# Fitting a minibinder to a Kluyvera fimbrial protein

The target was a fimbrial protein from Kluyvera: MNNKIKTMRSIIGYCLLLPFIQCWGGDNVPVHVTGAVTGSPCTISNDSVQQTIDLGHDISNLSLKNPGSSTDWVTFNINLEACPEATKTVFMSAHGTSDDDNPADMYKNTGDATNVAVQVQSQTGEALGDGKTLKGTIINNAYSYKLRARIYTQKGKPGPGEVSASMTVTFEYQ

The starting design was a 77-residue minibinder: MLNITFKADFDPVIFMEIKGYDENGDKEVYIDAVIKITLDGDEFDVEIIEADKDVSNYDLEFDIPESILEFVKKKSQ

Structure prediction before any mutation:
């Protein structure tokens, strides 16, 4: 038998039906790129490699008798330099063990002194406790975080001993 | 990542309540005091800086925490 099916065999590939309307997934969908572009890092200057900030020696407990008393502010800097030209913004995030009463800008003392915490802020008074972030705008391929720290007593009448607290900072660039 | 440590220490001065006994040891009083502790050789020396009562009327008992005695030793080294 001449196979009529052979003469009527419709190859799906030459069918002019709706399969060609499907377009072979070939439409270019416009891509909207969203998200932050991460910048390349700055160099932390040698002047900022200071890992220990001295808040005082032989501090007078009597000068801190009253609740809410503090020592004078001690200033320190974290200097960023040699920032890549494409890097325009830096965010510094702080982490450490918060003071139970003042978590926004105070770190818990791990030394033997009692009724004290270490308060850390920007020089303009922005809180730099656990989970806080400071934005910097890079100018001339550099930026300086100007910071301050002191000893604070919420209850007053601090017990004598050593004071020790720690803060870790990380940087993100844009 | 950058790690920053904050360090300080205090003078060995304590705000504490101390006991006084009259000359017969029969009557106790409580005195709010500020005391300074120093090490003189191997012995602790206690100085009363402030008190809310005249301490010369009493025999005094000091119950100083061991942690403070250890701090005074460390500081004198």
């Amino acid at each position: 038998m001449n196979n009529k099916i052979k003469t009527m065999r419709s190859i799906i590939g030459y069918c002019l039906l709706l399969p060609f309307i499907q377009c072979w997934g070939g439409d270019n969908v416009p891509v909207h790129v969203t998200g932050a572009v991460t910048g390349s890092p700055c160099t932390i200057s040698n002047d900022s490699v200071q890992q220990t900030i001295d808040l005082g020696h032989d501090i007078s407990n009597l000068s801190l008798k009253n609740p809410g008393s503090s020592t004078d502010w001690v200033t320190f800097n974290i200097n960023l330099e040699a920032c890549p030209e494409a890097t325009k913004t830096v965010f510094m995030s702080a982490h450490g063990t918060s003071d139970d009463d003042n978590p926004a800008d105070m770190y818990k003392n791990t030394g033997d002194a009692t009724n004290v915490a270490v308060q850390v802020q920007s020089q303009t008074g922005e809180a730099l406790g656990d989970g806080k972030t400071l934005k910097g705008t890079i100018i001339n391929n550099a930026y300086s975080y100007k910071l301050r720290a002191r000893i604070y007593t919420q209850k007053g009448k601090p017990g004598p001993g050593e004071v020790s607290a720690s803060m870790t900072v990380t940087f993100e660039y844009q | 990542m950058l790690n920053i440590t904050f360090k300080a220490d205090f003078d060995p001065v304590i705000f504490m309540e101390i006991k006084g006994y009259d000359e017969n040891g029969d009557k106790e009083v409580y005195i709010d005091a500020v005391i300074k502790i120093t090490l003189d050789g191997d012995e602790f020396d206690v100085e009363i800086i402030e008190a809310d009562k005249d301490v010369s009327n009493y025999d005094l008992e000091f119950d100083i925490p061991e942690s403070i005695l250890e701090f005074v030793k460390k500081k004198s080294q």

The site was a groove between the target's strands around Gln51–Asp54 and Glu162–Thr170. The binder's first strand lay between them, hydrogen-bonding to both backbones, while its following loop, other strands and helix met the region around target Asn61 and Pro160. All structures and binding effects described here were computed, and none was measured. Each variant was built on the best design so far, called the reference, and compared with it.

## The strand in the groove

Ala8Gly left predicted affinity about the same. The binder kept its backbone hydrogen bond to target Val163 but lost the methyl group touching that residue and target Leu55. Those contacts appeared dispensable, and the starting design remained the reference.

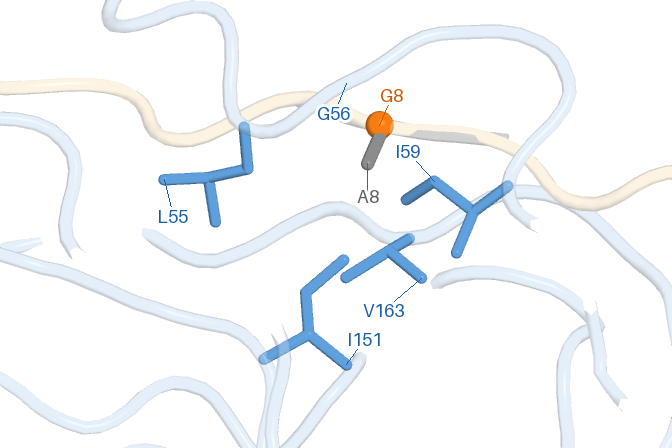
Ala8Gly is shown near target Leu55 and Val163, with the old side chain in gray, the new residue in orange and target residues in blue. Only one of the repeated predictions is pictured each time, with dashes for its possible hydrogen bonds; the text follows the consensus of the predictions, so the two can differ.

Lys7Ser also made little difference to predicted binding. Lysine had rested against target Thr52 and Ser164, hydrogen-bonding to the latter. Serine kept only the backbone bonds to target Ile53 and Leu55, suggesting that strand pairing was this position's main job. It was not retained.

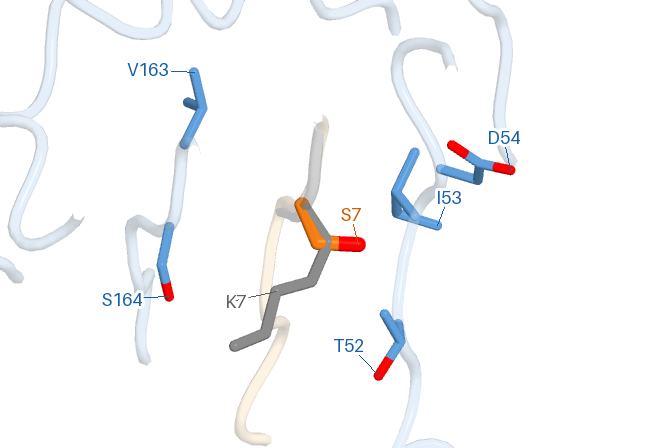
Lys7Ser is shown beside target Thr52, Ile53 and Ser164.

With Leu2Asn, predicted affinity was essentially unchanged. Near the strand's tip, the binder lost hydrophobic contact with target Ile78 and Val169 but kept its backbone bond to the latter. A new backbone bond from binder Asn3 to target Gln51 may have compensated. The reference kept leucine.

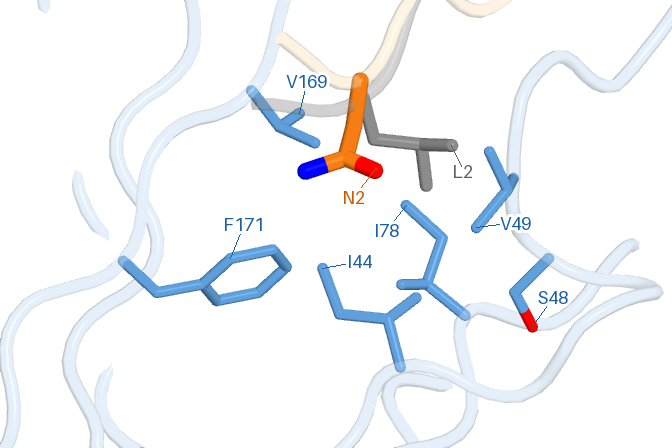
Leu2Asn is shown with target Ile78, Val169 and Phe171.

Ala8Gln together with Val13Gly was predicted to impair binding severely. Glutamine touched target Ile151 instead of Leu55, while glycine, in the second strand, lost valine's backbone hydrogen bond to target Asn61 and most of its contact there. A polar amide among hydrophobic residues and a more flexible strand were both plausible costs. Neither replacement was kept.

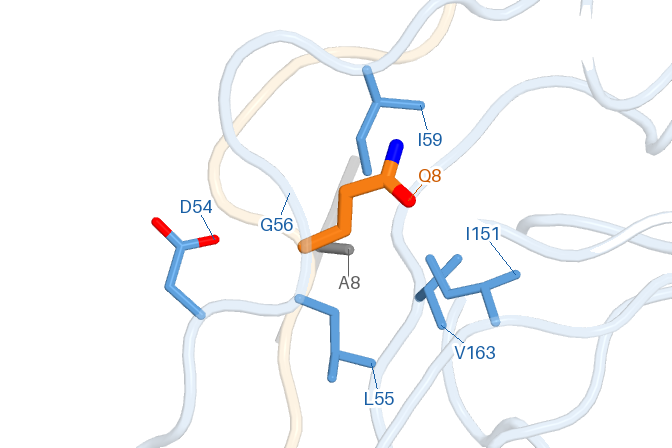
Ala8Gln is shown among target Leu55, Ile151 and Val163.

## Around target Asp58, Asn61 and Lys65

Lys75Gln, in the binder's helix, lowered predicted affinity and was discarded. A salt bridge to target Asp58 became a hydrogen bond from a neutral amide. Positive charge probably helped here, particularly with binder Asp9 and Asp11 also near that carboxylate.

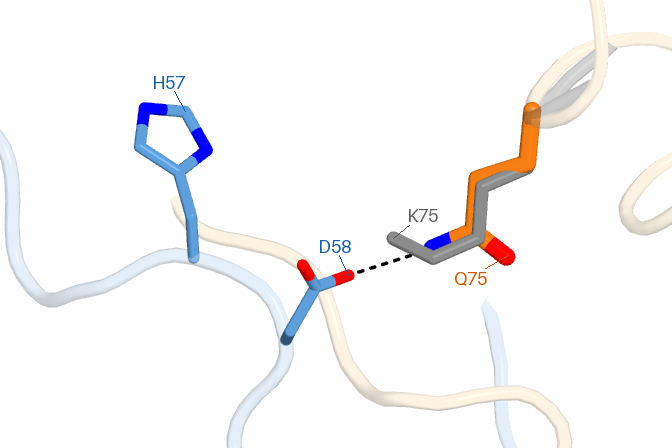
Lys75Gln is shown beside target His57 and Asp58.

Phe10His was predicted to improve binding and became the reference. In the loop after the first strand, phenylalanine had touched a largely hydrophobic patch including target Leu64, Val116 and Val163. Histidine's packing narrowed to target Ile59 and Asn61, but it added a hydrogen bond to Asn61. Binder Asp11 also gained contact with target Ile59 and Ser60 and a backbone hydrogen bond to Asn61. A better polar fit may have outweighed the lost packing.

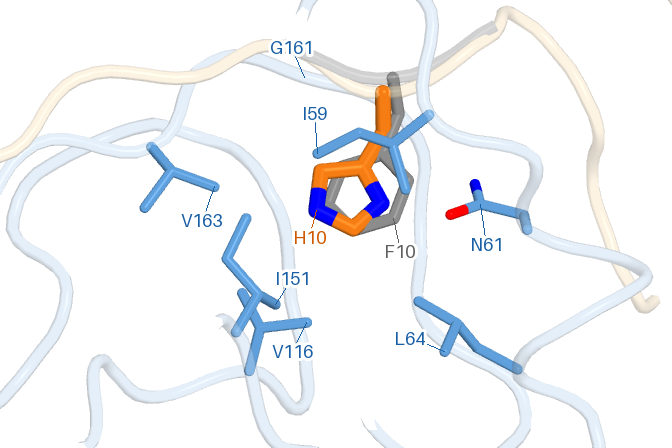
Phe10His is shown with target Ile59, Asn61 and Gly161.

Asp11Glu weakened predicted binding relative to this new reference, so aspartate stayed. The longer side chain gained a hydrogen bond to target Ser60 but no longer nestled against target Ile59. Since the charge was unchanged, the loop probably suited the shorter reach.

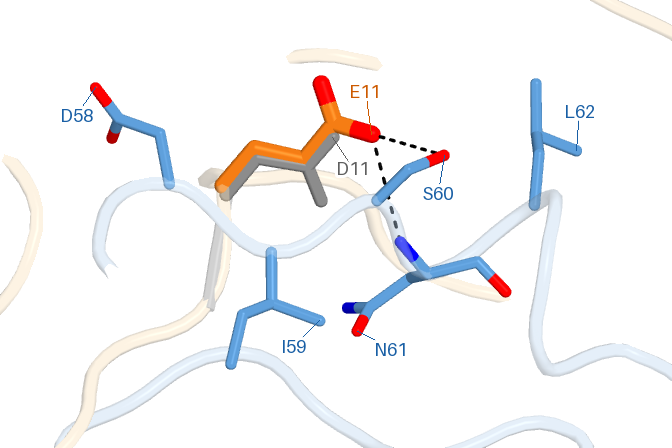
Asp11Glu is shown alongside target Asp58, Ile59, Ser60 and Asn61.

Glu50Asp had no appreciable effect on predicted affinity and was not adopted. Shortening this side chain in the fourth strand broke its salt bridge to target Lys65, leaving only a glancing contact. That ion pair apparently contributed little.

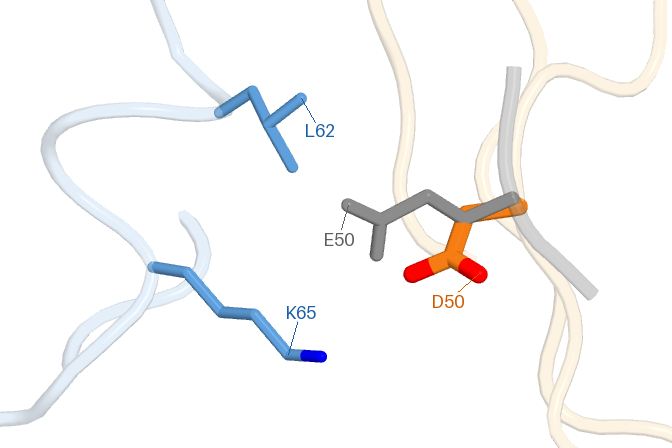
Glu50Asp is shown near target Leu62 and Lys65.

## The first strand and the flanking helix

Combining Ala8Gly with Phe71Arg gave weaker predicted binding, and the reference stood. Glycine gave up alanine's side-chain contacts, now with target Leu55, Ile151 and Val163. In the helix, arginine formed a salt bridge to target Asp112 but lost the ring's contact with target Pro160. Because Ala8Gly had been neutral in the starting design, arginine was the likelier cause.

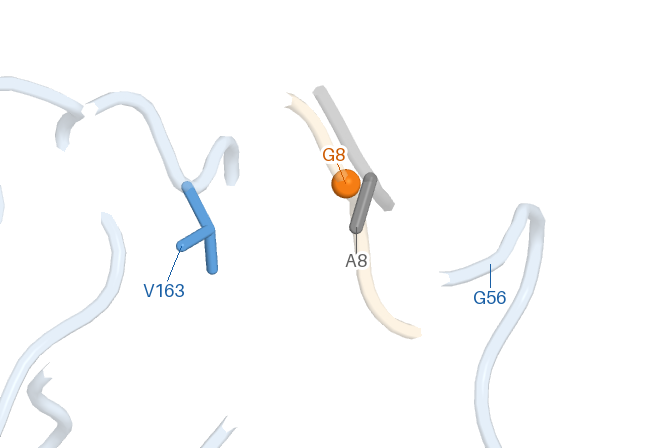
Ala8Gly is shown near target Gly56 and Val163, with the old binder laid onto the new pose.

Lys7Leu with Phe71Arg was likewise predicted to impair binding and was dropped. Leucine still touched target Thr52 and Ser164 but lost the hydrogen bond to the serine, and arginine again traded target Pro160 for Asp112. The repeated result suggested that an aromatic ring against proline was worth more than this salt bridge, although Phe71Arg was never tried alone.

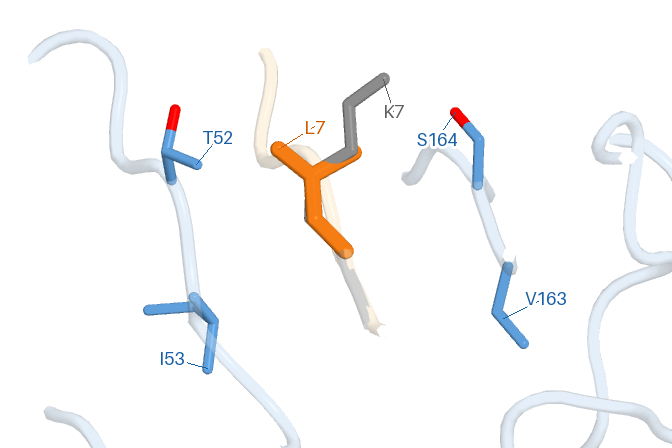
Lys7Leu is shown beside target Thr52 and Ser164.

## The groove's lining and the adjoining loop

Ala8Tyr made predicted affinity far lower and was rejected. Tyrosine reached beyond alanine's partners to target Gly56, Ile59 and Thr71. Meanwhile, target Ile59 lost its backbone bond to binder Asp9 and its contact with binder His10. The bulky ring probably displaced the neighbouring interface.

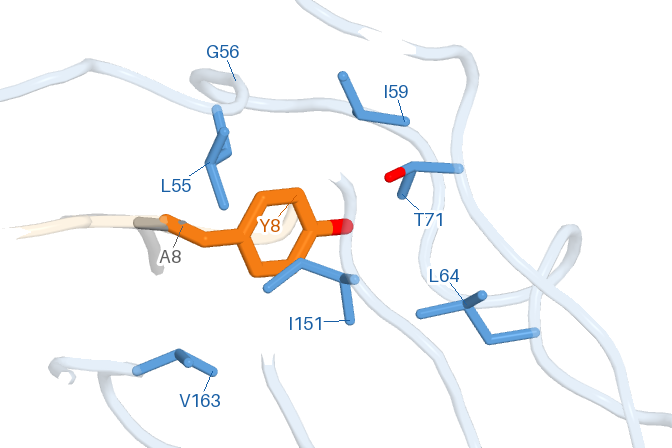
Ala8Tyr is shown among target Leu55, Gly56, Ile59, Thr71 and Ile151.

Ile4Leu with His10Ser gave higher predicted affinity, and both entered the reference. Leucine kept isoleucine's contacts with target Phe76 and Ile78 and added Gln51, Ile53 and Val169, perhaps because its branching fitted the groove better. Serine gave up histidine's contacts with target Ile59 and Asn61 but hydrogen-bonded through its hydroxyl to the backbone of target Gly161. Either replacement, or both, could have produced the gain.

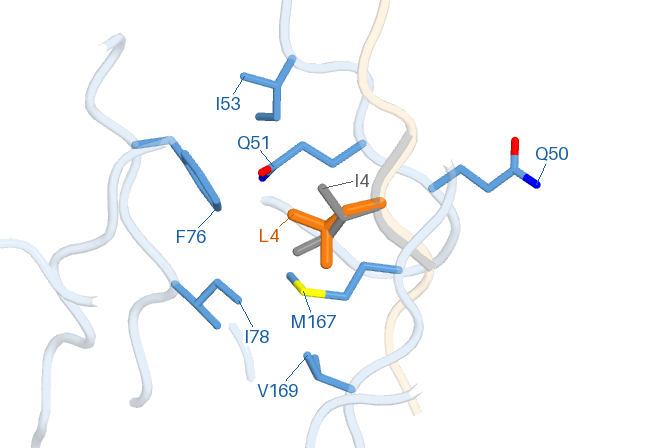
Ile4Leu is shown with target Gln51, Ile53, Phe76, Ile78 and Val169.

With Phe6Met and Asp11Ser, predicted binding was much weaker, and neither was kept. Methionine touched target Ala165 but lost phenylalanine's contacts with target Phe76, Ala149 and Met167. Serine no longer packed against target Ile59 and Ser60 or bonded to the Asn61 backbone. An underfilled groove and a looser loop could each have contributed.

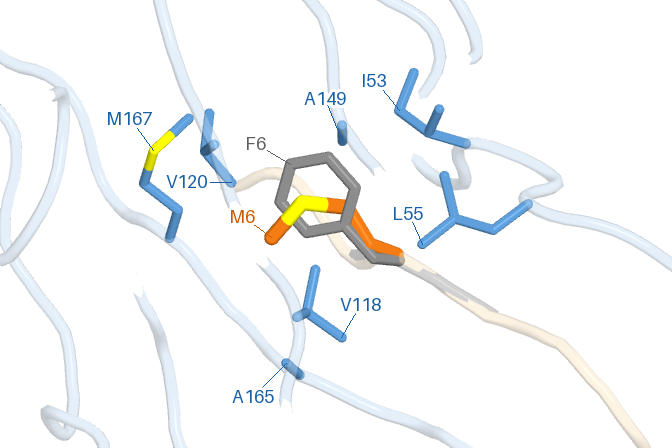
Phe6Met is shown among target Ile53, Val118, Val120, Ala149 and Met167.

Leu2Trp plus Thr5Gln left predicted binding about level, so the reference held. Tryptophan lay against target Ile44, Val49 and Phe171 instead of Ile78 and Val169. Glutamine preserved threonine's backbone pairing and added a hydrogen bond to target Ser166. The contacts alone did not explain why these additions brought no gain.

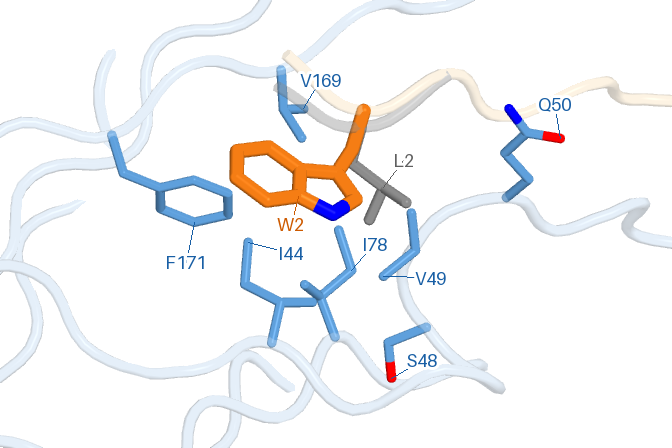
Leu2Trp is shown near target Ile44, Val49, Ile78 and Phe171.

Ala8Glu was predicted to impair binding greatly and was not carried forward. The complex could not be modelled reliably, leaving glutamate's contacts unknown. Alanine had sat against target Leu55, Ile151 and Val163, so forcing a larger, charged group into that hydrophobic space was a plausible but uncertain explanation.

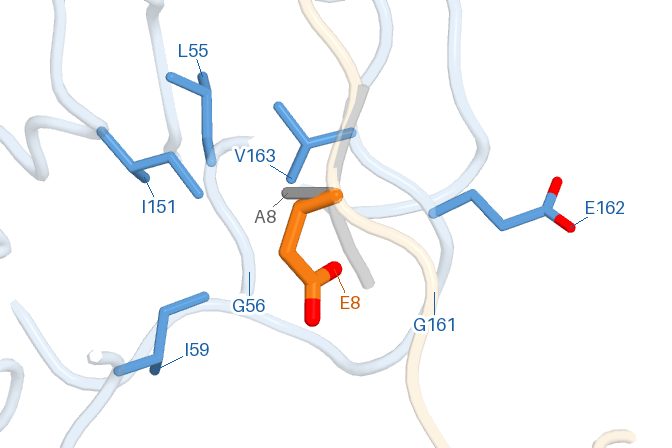
Ala8Glu is shown with target Leu55, Ile151 and Val163.

## The whole interface

The best design carried Ile4Leu and Phe10Ser, the latter reached through histidine. Its predicted binding was stronger than the starting design's, and its interface was modelled with confidence.

Its sequence was: MLNLTFKADSDPVIFMEIKGYDENGDKEVYIDAVIKITLDGDEFDVEIIEADKDVSNYDLEFDIPESILEFVKKKSQ

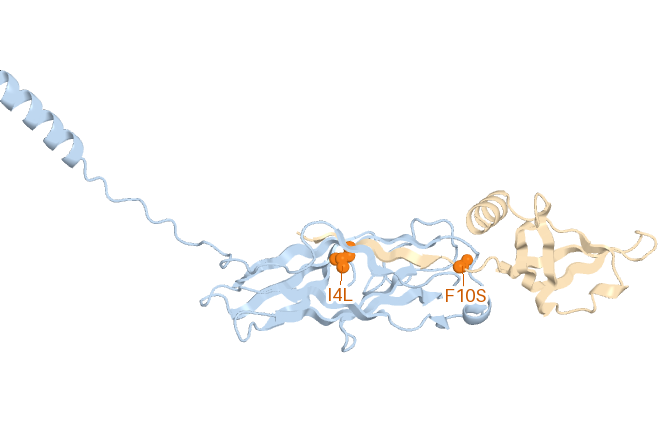
The final complex is shown with the target in pale blue, the binder in pale orange and side chains that differ from the start as orange spheres.

The predictions favored a binder strand paired with both edges of the groove, with Leu4 and Phe6 against the hydrophobic lining, though neither position was varied alone. Binder position 8 appeared to need a small residue: alanine or glycine served, whereas every variant with glutamine, tyrosine or glutamate there had far lower predicted affinity. Binder positions 2, 7 and 50 were more forgiving.

Beyond the strand, the predictions favored a hydrogen-bonding histidine or serine at binder position 10, aspartate at 11, a positive charge at 75 facing target Asp58, and probably an aromatic ring at 71 against target Pro160. The changes to avoid were crowding position 8, lengthening Asp11, neutralizing Lys75 and, less certainly, removing the rings at positions 6 and 71.